Designing a nanobody against YbeY

The target is YbeY from Calditerrivibrio nitroreducens, an endoribonuclease of a family involved in ribosomal RNA maturation.

Target sequence: MEIIFLIDNEKDYPLNVDMLQDISYEILKHEKISFPFNTAEISLVITDDEEMKEINRLYRKIDSTTDVLSFPINDGKDIKSNILGDIVISYDKAKSQSVENECTIEEEIAFLFIHGLLHLLGYDHDSSEVDEKEMFEMQEDFFQKFFNK

Starting nanobody: QVQLQESGGGLVQAGESLRLSCAASGGTFDLILMGWFRQAPGKEREFVASILLPLGREYAMDFVKGRFTISRDNSKNTLYLQMNSLKPEDTAVYYCAAEDEFGGSISTMKNGYWGQGTQVTVSS

A model of the two together, with the target as the first chain:
Amino acid sequence: MEIIFLIDNEKDYPLNVDMLQDISYEILKHEKISFPFNTAEISLVITDDEEMKEINRLYRKIDSTTDVLSFPINDGKDIKSNILGDIVISYDKAKSQSVENECTIEEEIAFLFIHGLLHLLGYDHDSSEVDEKEMFEMQEDFFQKFFNK
Amino acid sequence: QVQLQESGGGLVQAGESLRLSCAASGGTFDLILMGWFRQAPGKEREFVASILLPLGREYAMDFVKGRFTISRDNSKNTLYLQMNSLKPEDTAVYYCAAEDEFGGSISTMKNGYWGQGTQVTVSS
């Protein structure tokens, strides 16, 4: 299976794309997900709090910044397209949260990316308290695996 | 309130092309997602393609990839669907949909506004 990233990083923030690709491969393999044409396409946008606030306001009608937004194409876990959707991460939030979480910014970006990818796969922490807890536990498990924490 | 009006449907021969248009009016500058769905007689409405705005990202189902192209004229609040290499199985009523608040996956338009539809008929 091939992972294709479409990356938008206008401010040229440091980004370990190979790591995120490895994370994507392991998550999709663990979830036993297969795609048409044996490819998965993920759009990744790395931006700042100012742009994130505007995106969050336009799409979710919430006038504040956030750390990660996801725009899934699929409805739930039924993958019908090799295009999974978009993940938008605020570098500013990743930086501040890495201090709070006592990790590197690279680790925090990976943590946020895992969250976004699980959301693209149909895990929705807002749909029920049980689903939210399950998604967070999966996010933590994958993070610990990749960073041996 | 947002209103959507489809046009450009009709009867064509297999292998021919059509271009559908969807004009949006009534407070449309806040739209964030626009797309096309279709419904053949006796079948459920199915997602065809969409554009997530302002990211400009286009999404299309595999059954139309390479044949249909979605686009938008930013200055006119008009969504287009260019349909090439049409097949009899593309026969359906085509609906335009739009959202001004995102509430789900790109392919569902859960909180969407819907047009009345335009008939596309492809004969062999």

The site spans a helix bearing target Leu58 and Tyr59, strands bearing Phe71, Pro72 and Asp86, and loops that include Ile73 and Ile83. Numbering is sequential along each chain, not by an antibody scheme. All structures here are predicted, and the outcomes come from scoring their interfaces, not from experiment. Each trial is compared with the baseline, the best design up to that point.

Trial 1. Binder Ile32 in CDR1 rests against target Tyr59, while Leu53 in CDR2 has no steady contact. What does I32E+L53R do? Result: Predicted affinity decreases sharply, and the baseline stays. The model finds no reliable binding position. Putting a charge against an aromatic ring may be costly, but either substitution could be responsible.

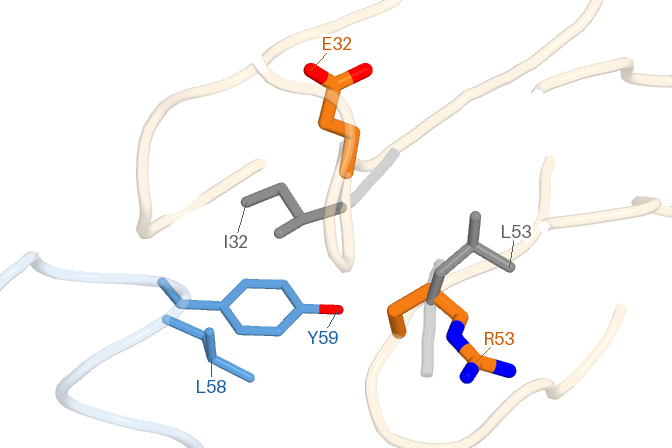
I32E+L53R near target Leu58 and Tyr59, with old side chains gray, new ones orange and target residues blue. The close-ups each come from a single predicted structure, whose polar contacts are dashed; the text counts only contacts that most of the models share.

Trial 2. Binder Leu31 in CDR1 makes no lasting contact, and Leu52 in CDR2 lies against target Phe71. How does L31I+L52I fare? Result: Predicted affinity increases, and both substitutions enter the baseline. Ile31 grazes target Leu58, and Ile52 keeps the Phe71 contact. Binder Asp30 gains a salt bridge to target Arg57, Ile32 reaches Phe71, and Ser105 hydrogen-bonds to the target Ile73 backbone, although binder Pro54 leaves target Tyr59. Branching closer to the backbone may settle the loops, but neither substitution can be credited alone.

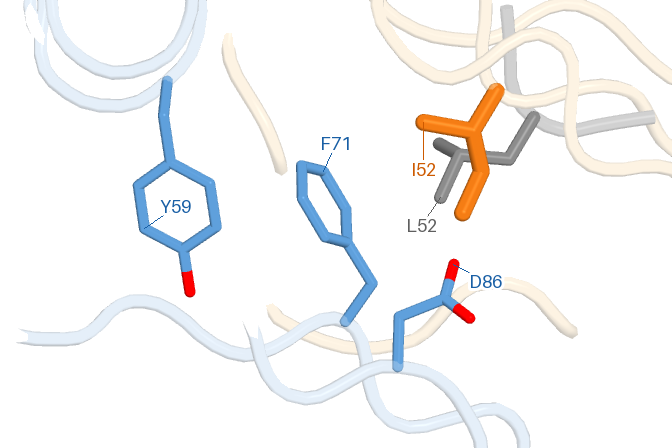
L52I with target Tyr59, Phe71 and Asp86.

Trial 3. Binder Phe29 in CDR1 only brushes target Arg57 and Leu58. What follows from F29S? Result: The substitution is expected to enhance affinity and is carried forward. Serine is just as peripheral, while binder Arg57 trades a hydrogen bond to target Ser43 for packing against Asp86. A small polar group may suit a position that buries little against the target.

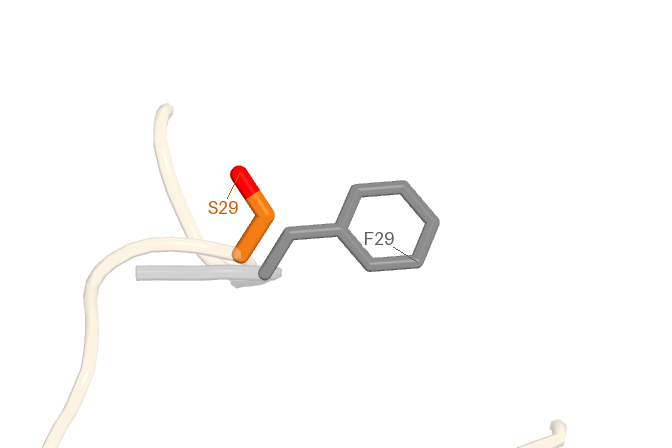
F29S, with no target residue close enough to draw.

Trial 4. Binder Ser29 likewise skims target Arg57 and Leu58. Does adding a charge with S29D matter? Result: Predicted affinity is essentially unchanged, so serine stays. Aspartate forms no salt bridge with target Arg57 and seems to serve simply as another small polar residue.

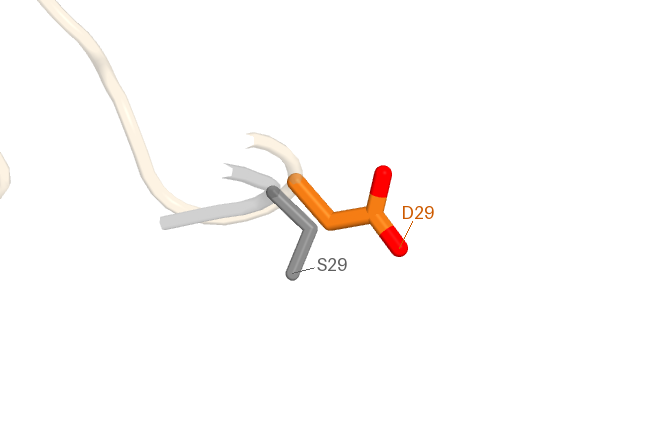
S29D, with no target residue near enough to show.

Trial 5. In CDR3, binder Phe102 contacts target Tyr59, Phe71 and Pro72. Binder Ile106 lies against target Phe71, Pro72 and Ile73, with a backbone hydrogen bond to Pro72. What happens with F102Y+I106H? Result: Predicted affinity decreases, and the pair is dropped. Tyr102 adds a hydrogen bond to the Pro72 backbone, but His106 loses its packing on that proline. Binder Arg57 shifts toward target Leu6 and gives up its Asp86 salt bridge. That loss, or added polarity on a hydrophobic patch, may explain the decline.

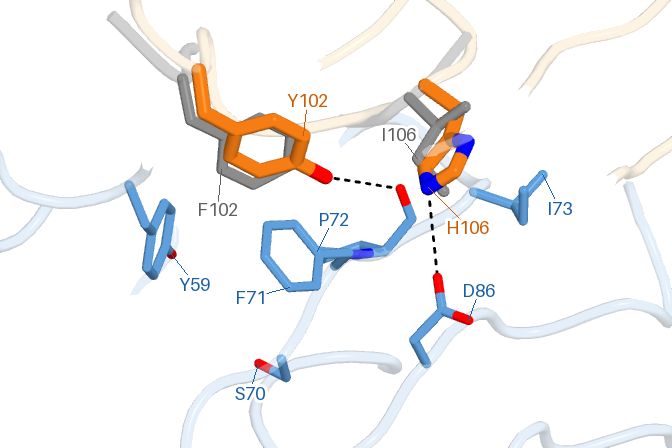
F102Y+I106H with target Tyr59, Phe71, Pro72, Ile73 and Asp86.

Trial 6. Binder Asp100 in CDR3 hydrogen-bonds to target Lys61 through a backbone atom. What is the effect of D100T? Result: It is expected to reduce affinity greatly and is not kept. The bond survives, but binder Asp30 loses its links to target Arg57 and Lys61, and Ile32 leaves Phe71. This suggests a shift in CDR1, though the contacts do not show why threonine would cause one.

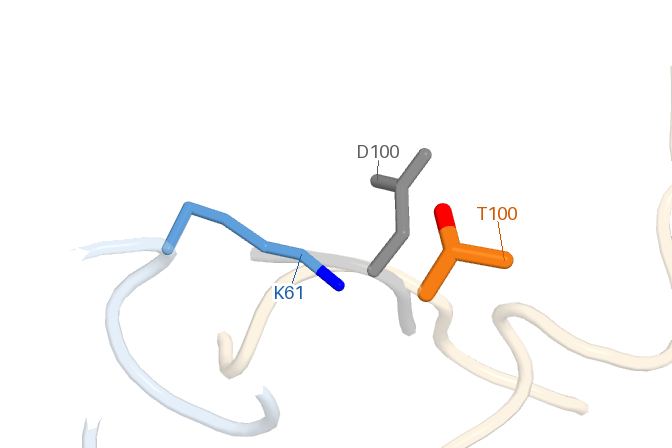
D100T beside target Lys61.

Trial 7. Binder Ser105 in CDR3 hydrogen-bonds to the backbone of target Ile73 and Asn74. What does removing its hydroxyl with S105A do? Result: Predicted affinity stays about level, and the baseline holds. Alanine loses those bonds but nestles against target Asn74 and Asp75. The hydroxyl appears dispensable when a similarly small group takes its place.

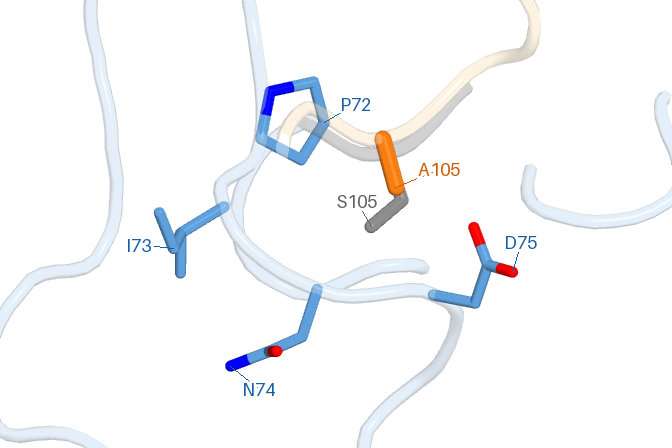
S105A with target Pro72, Ile73, Asn74 and Asp75.

Trial 8. Starting again from binder Ser105 and its bonds to target Ile73 and Asn74, how does S105R compare? Result: Predicted affinity decreases steeply, so serine remains. Arginine touches target Pro72 and bonds to the Asn74 backbone, but forms no salt bridge with nearby Asp75. Contacts rearrange elsewhere, with binder Asp30 losing target Arg57 and Lys61, and Ile32 losing Phe71. The long side chain probably cannot fit without moving the nanobody.

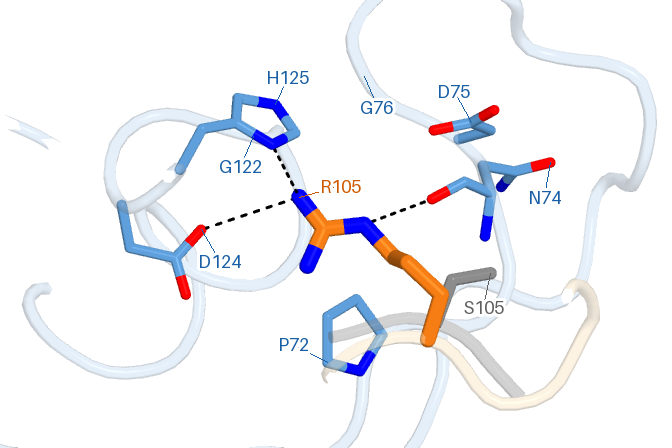
S105R with target Pro72, Asn74, Asp75, Asp124 and His125.

Trial 9. Binder Ile32 touches target Leu58, Tyr59 and Phe71. What comes of an aromatic ring here, with I32F? Result: A large decrease in predicted affinity leaves the baseline in place. Phe32 retains only target Tyr59, and binder Phe102 loses target Phe71 and Pro72. The ring seems too bulky for this hydrophobic spot and may displace CDR3.

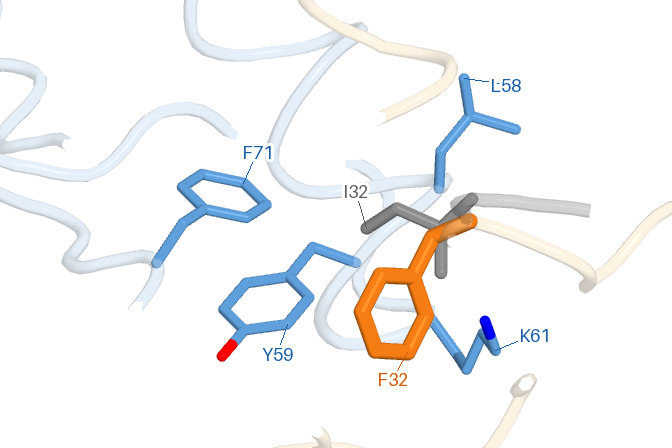
I32F with target Leu58, Tyr59, Lys61 and Phe71.

Trial 10. Binder Tyr59 in CDR2 contacts target Ile73, Ile83 and Gly85 and hydrogen-bonds to Asp86, while binder Asp100 has its backbone-mediated bond to target Lys61. Where does Y59W+D100I lead? Result: Predicted affinity hardly moves, and neither substitution is adopted. Trp59 keeps tyrosine's contacts and adds packing with target Leu6, Ser43 and Asp86, while Ile100 keeps the Lys61 bond. The two effects could cancel, or both could be neutral. Given trial 6, position 100 has no simple explanation.

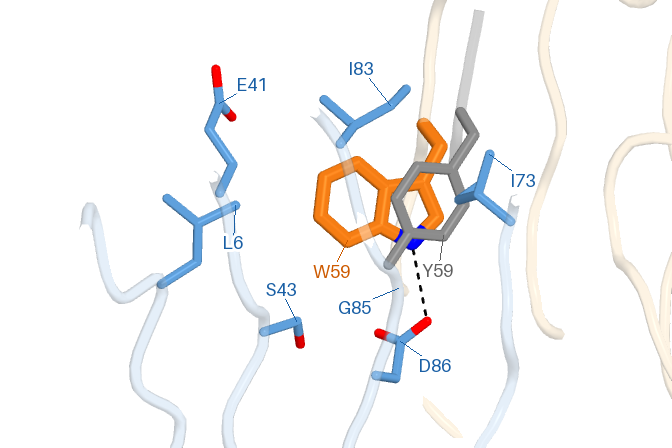
Y59W with target Leu6, Ser43, Ile73, Ile83, Gly85 and Asp86.

Trial 11. Binder Gly104 in CDR3 lightly touches target Pro72, and Ser105 bonds to the backbone of target Ile73 and Asn74. How does G104W+S105D perform? Result: The pair is expected to reduce affinity severely and is discarded. No dependable complex emerges. Tryptophan may crowd the loop, or aspartate may be repelled by target Asp75 and backbone carbonyls; the trial cannot separate these possibilities.

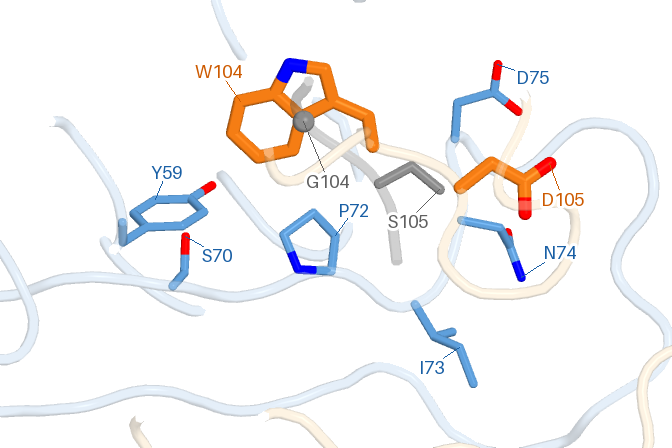
G104W+S105D with target Tyr59, Pro72, Ile73, Asn74 and Asp75.

Trial 12. Binder Ser29 makes only glancing contact with target Arg57 and Leu58. What does S29L bring? Result: Predicted affinity decreases substantially, and serine is retained. Leucine barely reaches the target either, and the contacts do not explain the drop. Since serine and aspartate both fare better than phenylalanine or leucine, this position appears to prefer a small polar side chain.

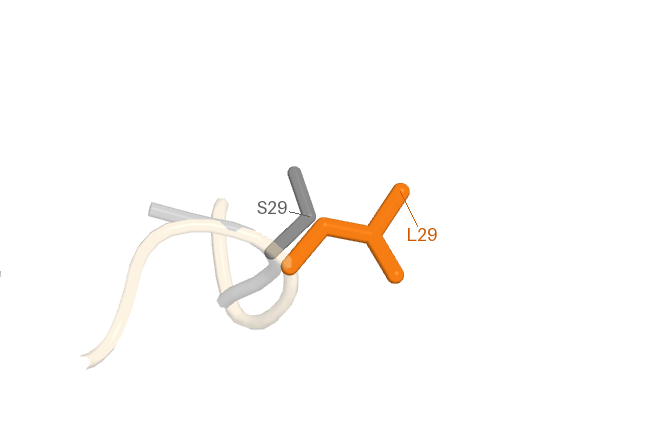
S29L, with no target residue within drawing range.

Trial 13. Binder Tyr59 touches target Ile73, Ile83 and Gly85 and bonds to Asp86, while binder Ile106 covers target Phe71, Pro72 and Ile73. What happens when both shrink in Y59T+I106V? Result: Predicted affinity increases, making this the baseline. Thr59 touches only Ile83, whereas Val106 preserves all of isoleucine's contacts, including the backbone bond to Pro72. Binder Arg57 regains its bond to target Ser43 and Ser105 meets Asp75, although binder Asp30 loses target Lys61 and Leu55 leaves Asp86. Smaller side chains may seat the loops more comfortably, but their separate contributions are unknown.

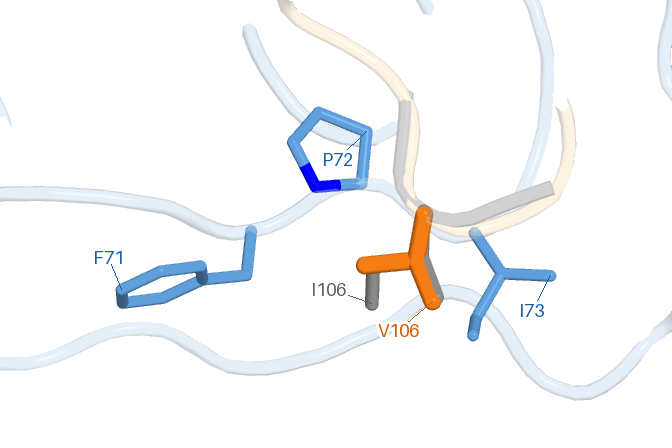
I106V with target Phe71, Pro72 and Ile73.

Trial 14. Binder Phe102 spans target Tyr59, Phe71 and Pro72. How does an aliphatic replacement, F102I, do? Result: It is expected to reduce affinity markedly, so phenylalanine stays. Isoleucine reaches only target Tyr59, and binder Leu55 also loses Phe71. A broad, flat ring is probably needed to bridge these three target residues.

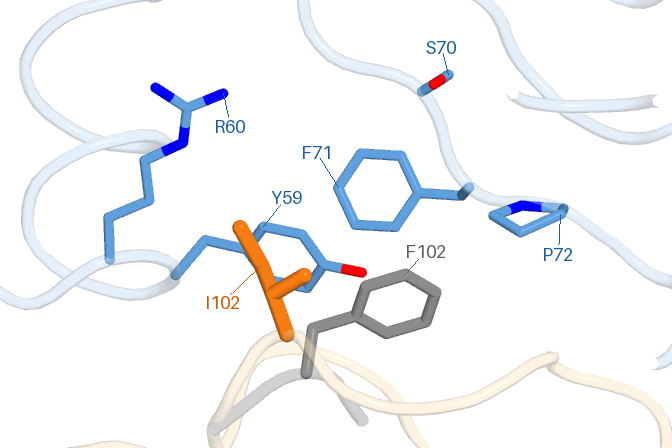
F102I with target Tyr59, Arg60, Phe71 and Pro72.

Trial 15. Binder Ser105 bonds to the backbone of target Ile73 and Asn74 and rests against Asp75. What is the outcome of S105V? Result: Predicted affinity decreases drastically, and the baseline is unchanged. The model cannot place the nanobody with confidence. Because alanine is tolerated while valine and arginine are not, limited room is the likely cause.

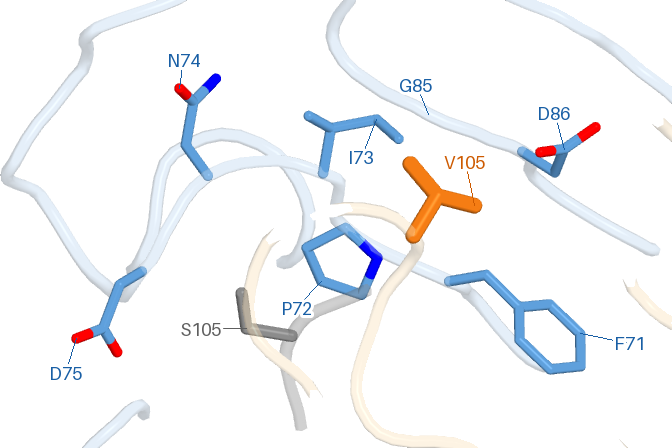
S105V laid onto the baseline's pose, with target Pro72, Ile73, Asn74 and Asp75.

The best design comes from trial 13 and carries F29S+L31I+L52I+Y59T+I106V. Its predicted affinity is far higher than that of the start, and its interface is modelled with confidence.

Final nanobody: QVQLQESGGGLVQAGESLRLSCAASGGTSDIILMGWFRQAPGKEREFVASIILPLGRETAMDFVKGRFTISRDNSKNTLYLQMNSLKPEDTAVYYCAAEDEFGGSVSTMKNGYWGQGTQVTVSS

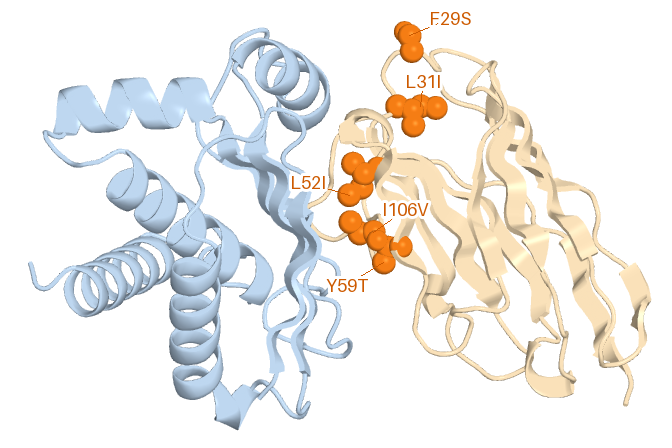
The final complex, with the target pale blue, the binder pale orange and side chains that differ from the start as orange spheres.

The predictions favor close hydrophobic cover of target Leu58, Tyr59, Phe71, Pro72 and Ile73. The binder supplies this with an aromatic ring at position 102, aliphatic side chains at 32, 52, 55 and 106, and Pro54. Its residues 105 to 107 follow the target backbone from Pro72 to Asn74 with hydrogen bonds, and position 105 fares best as serine or alanine.

Salt bridges flank this core: binder Asp30 with target Arg57, binder Arg57 with target Asp86, and framework Lys65 with target Glu41, though none is tested directly. Binder position 29 favors a small polar residue, and position 59 need not be aromatic, at least alongside Val106.

The predictions argue against large hydrophobic side chains at binder position 29, phenylalanine at 32, threonine at 100, isoleucine in place of the ring at 102, and branched or long side chains at 105. Charge at 32 and added polarity at 102 or 106 also deserve caution, though these appear only in paired substitutions.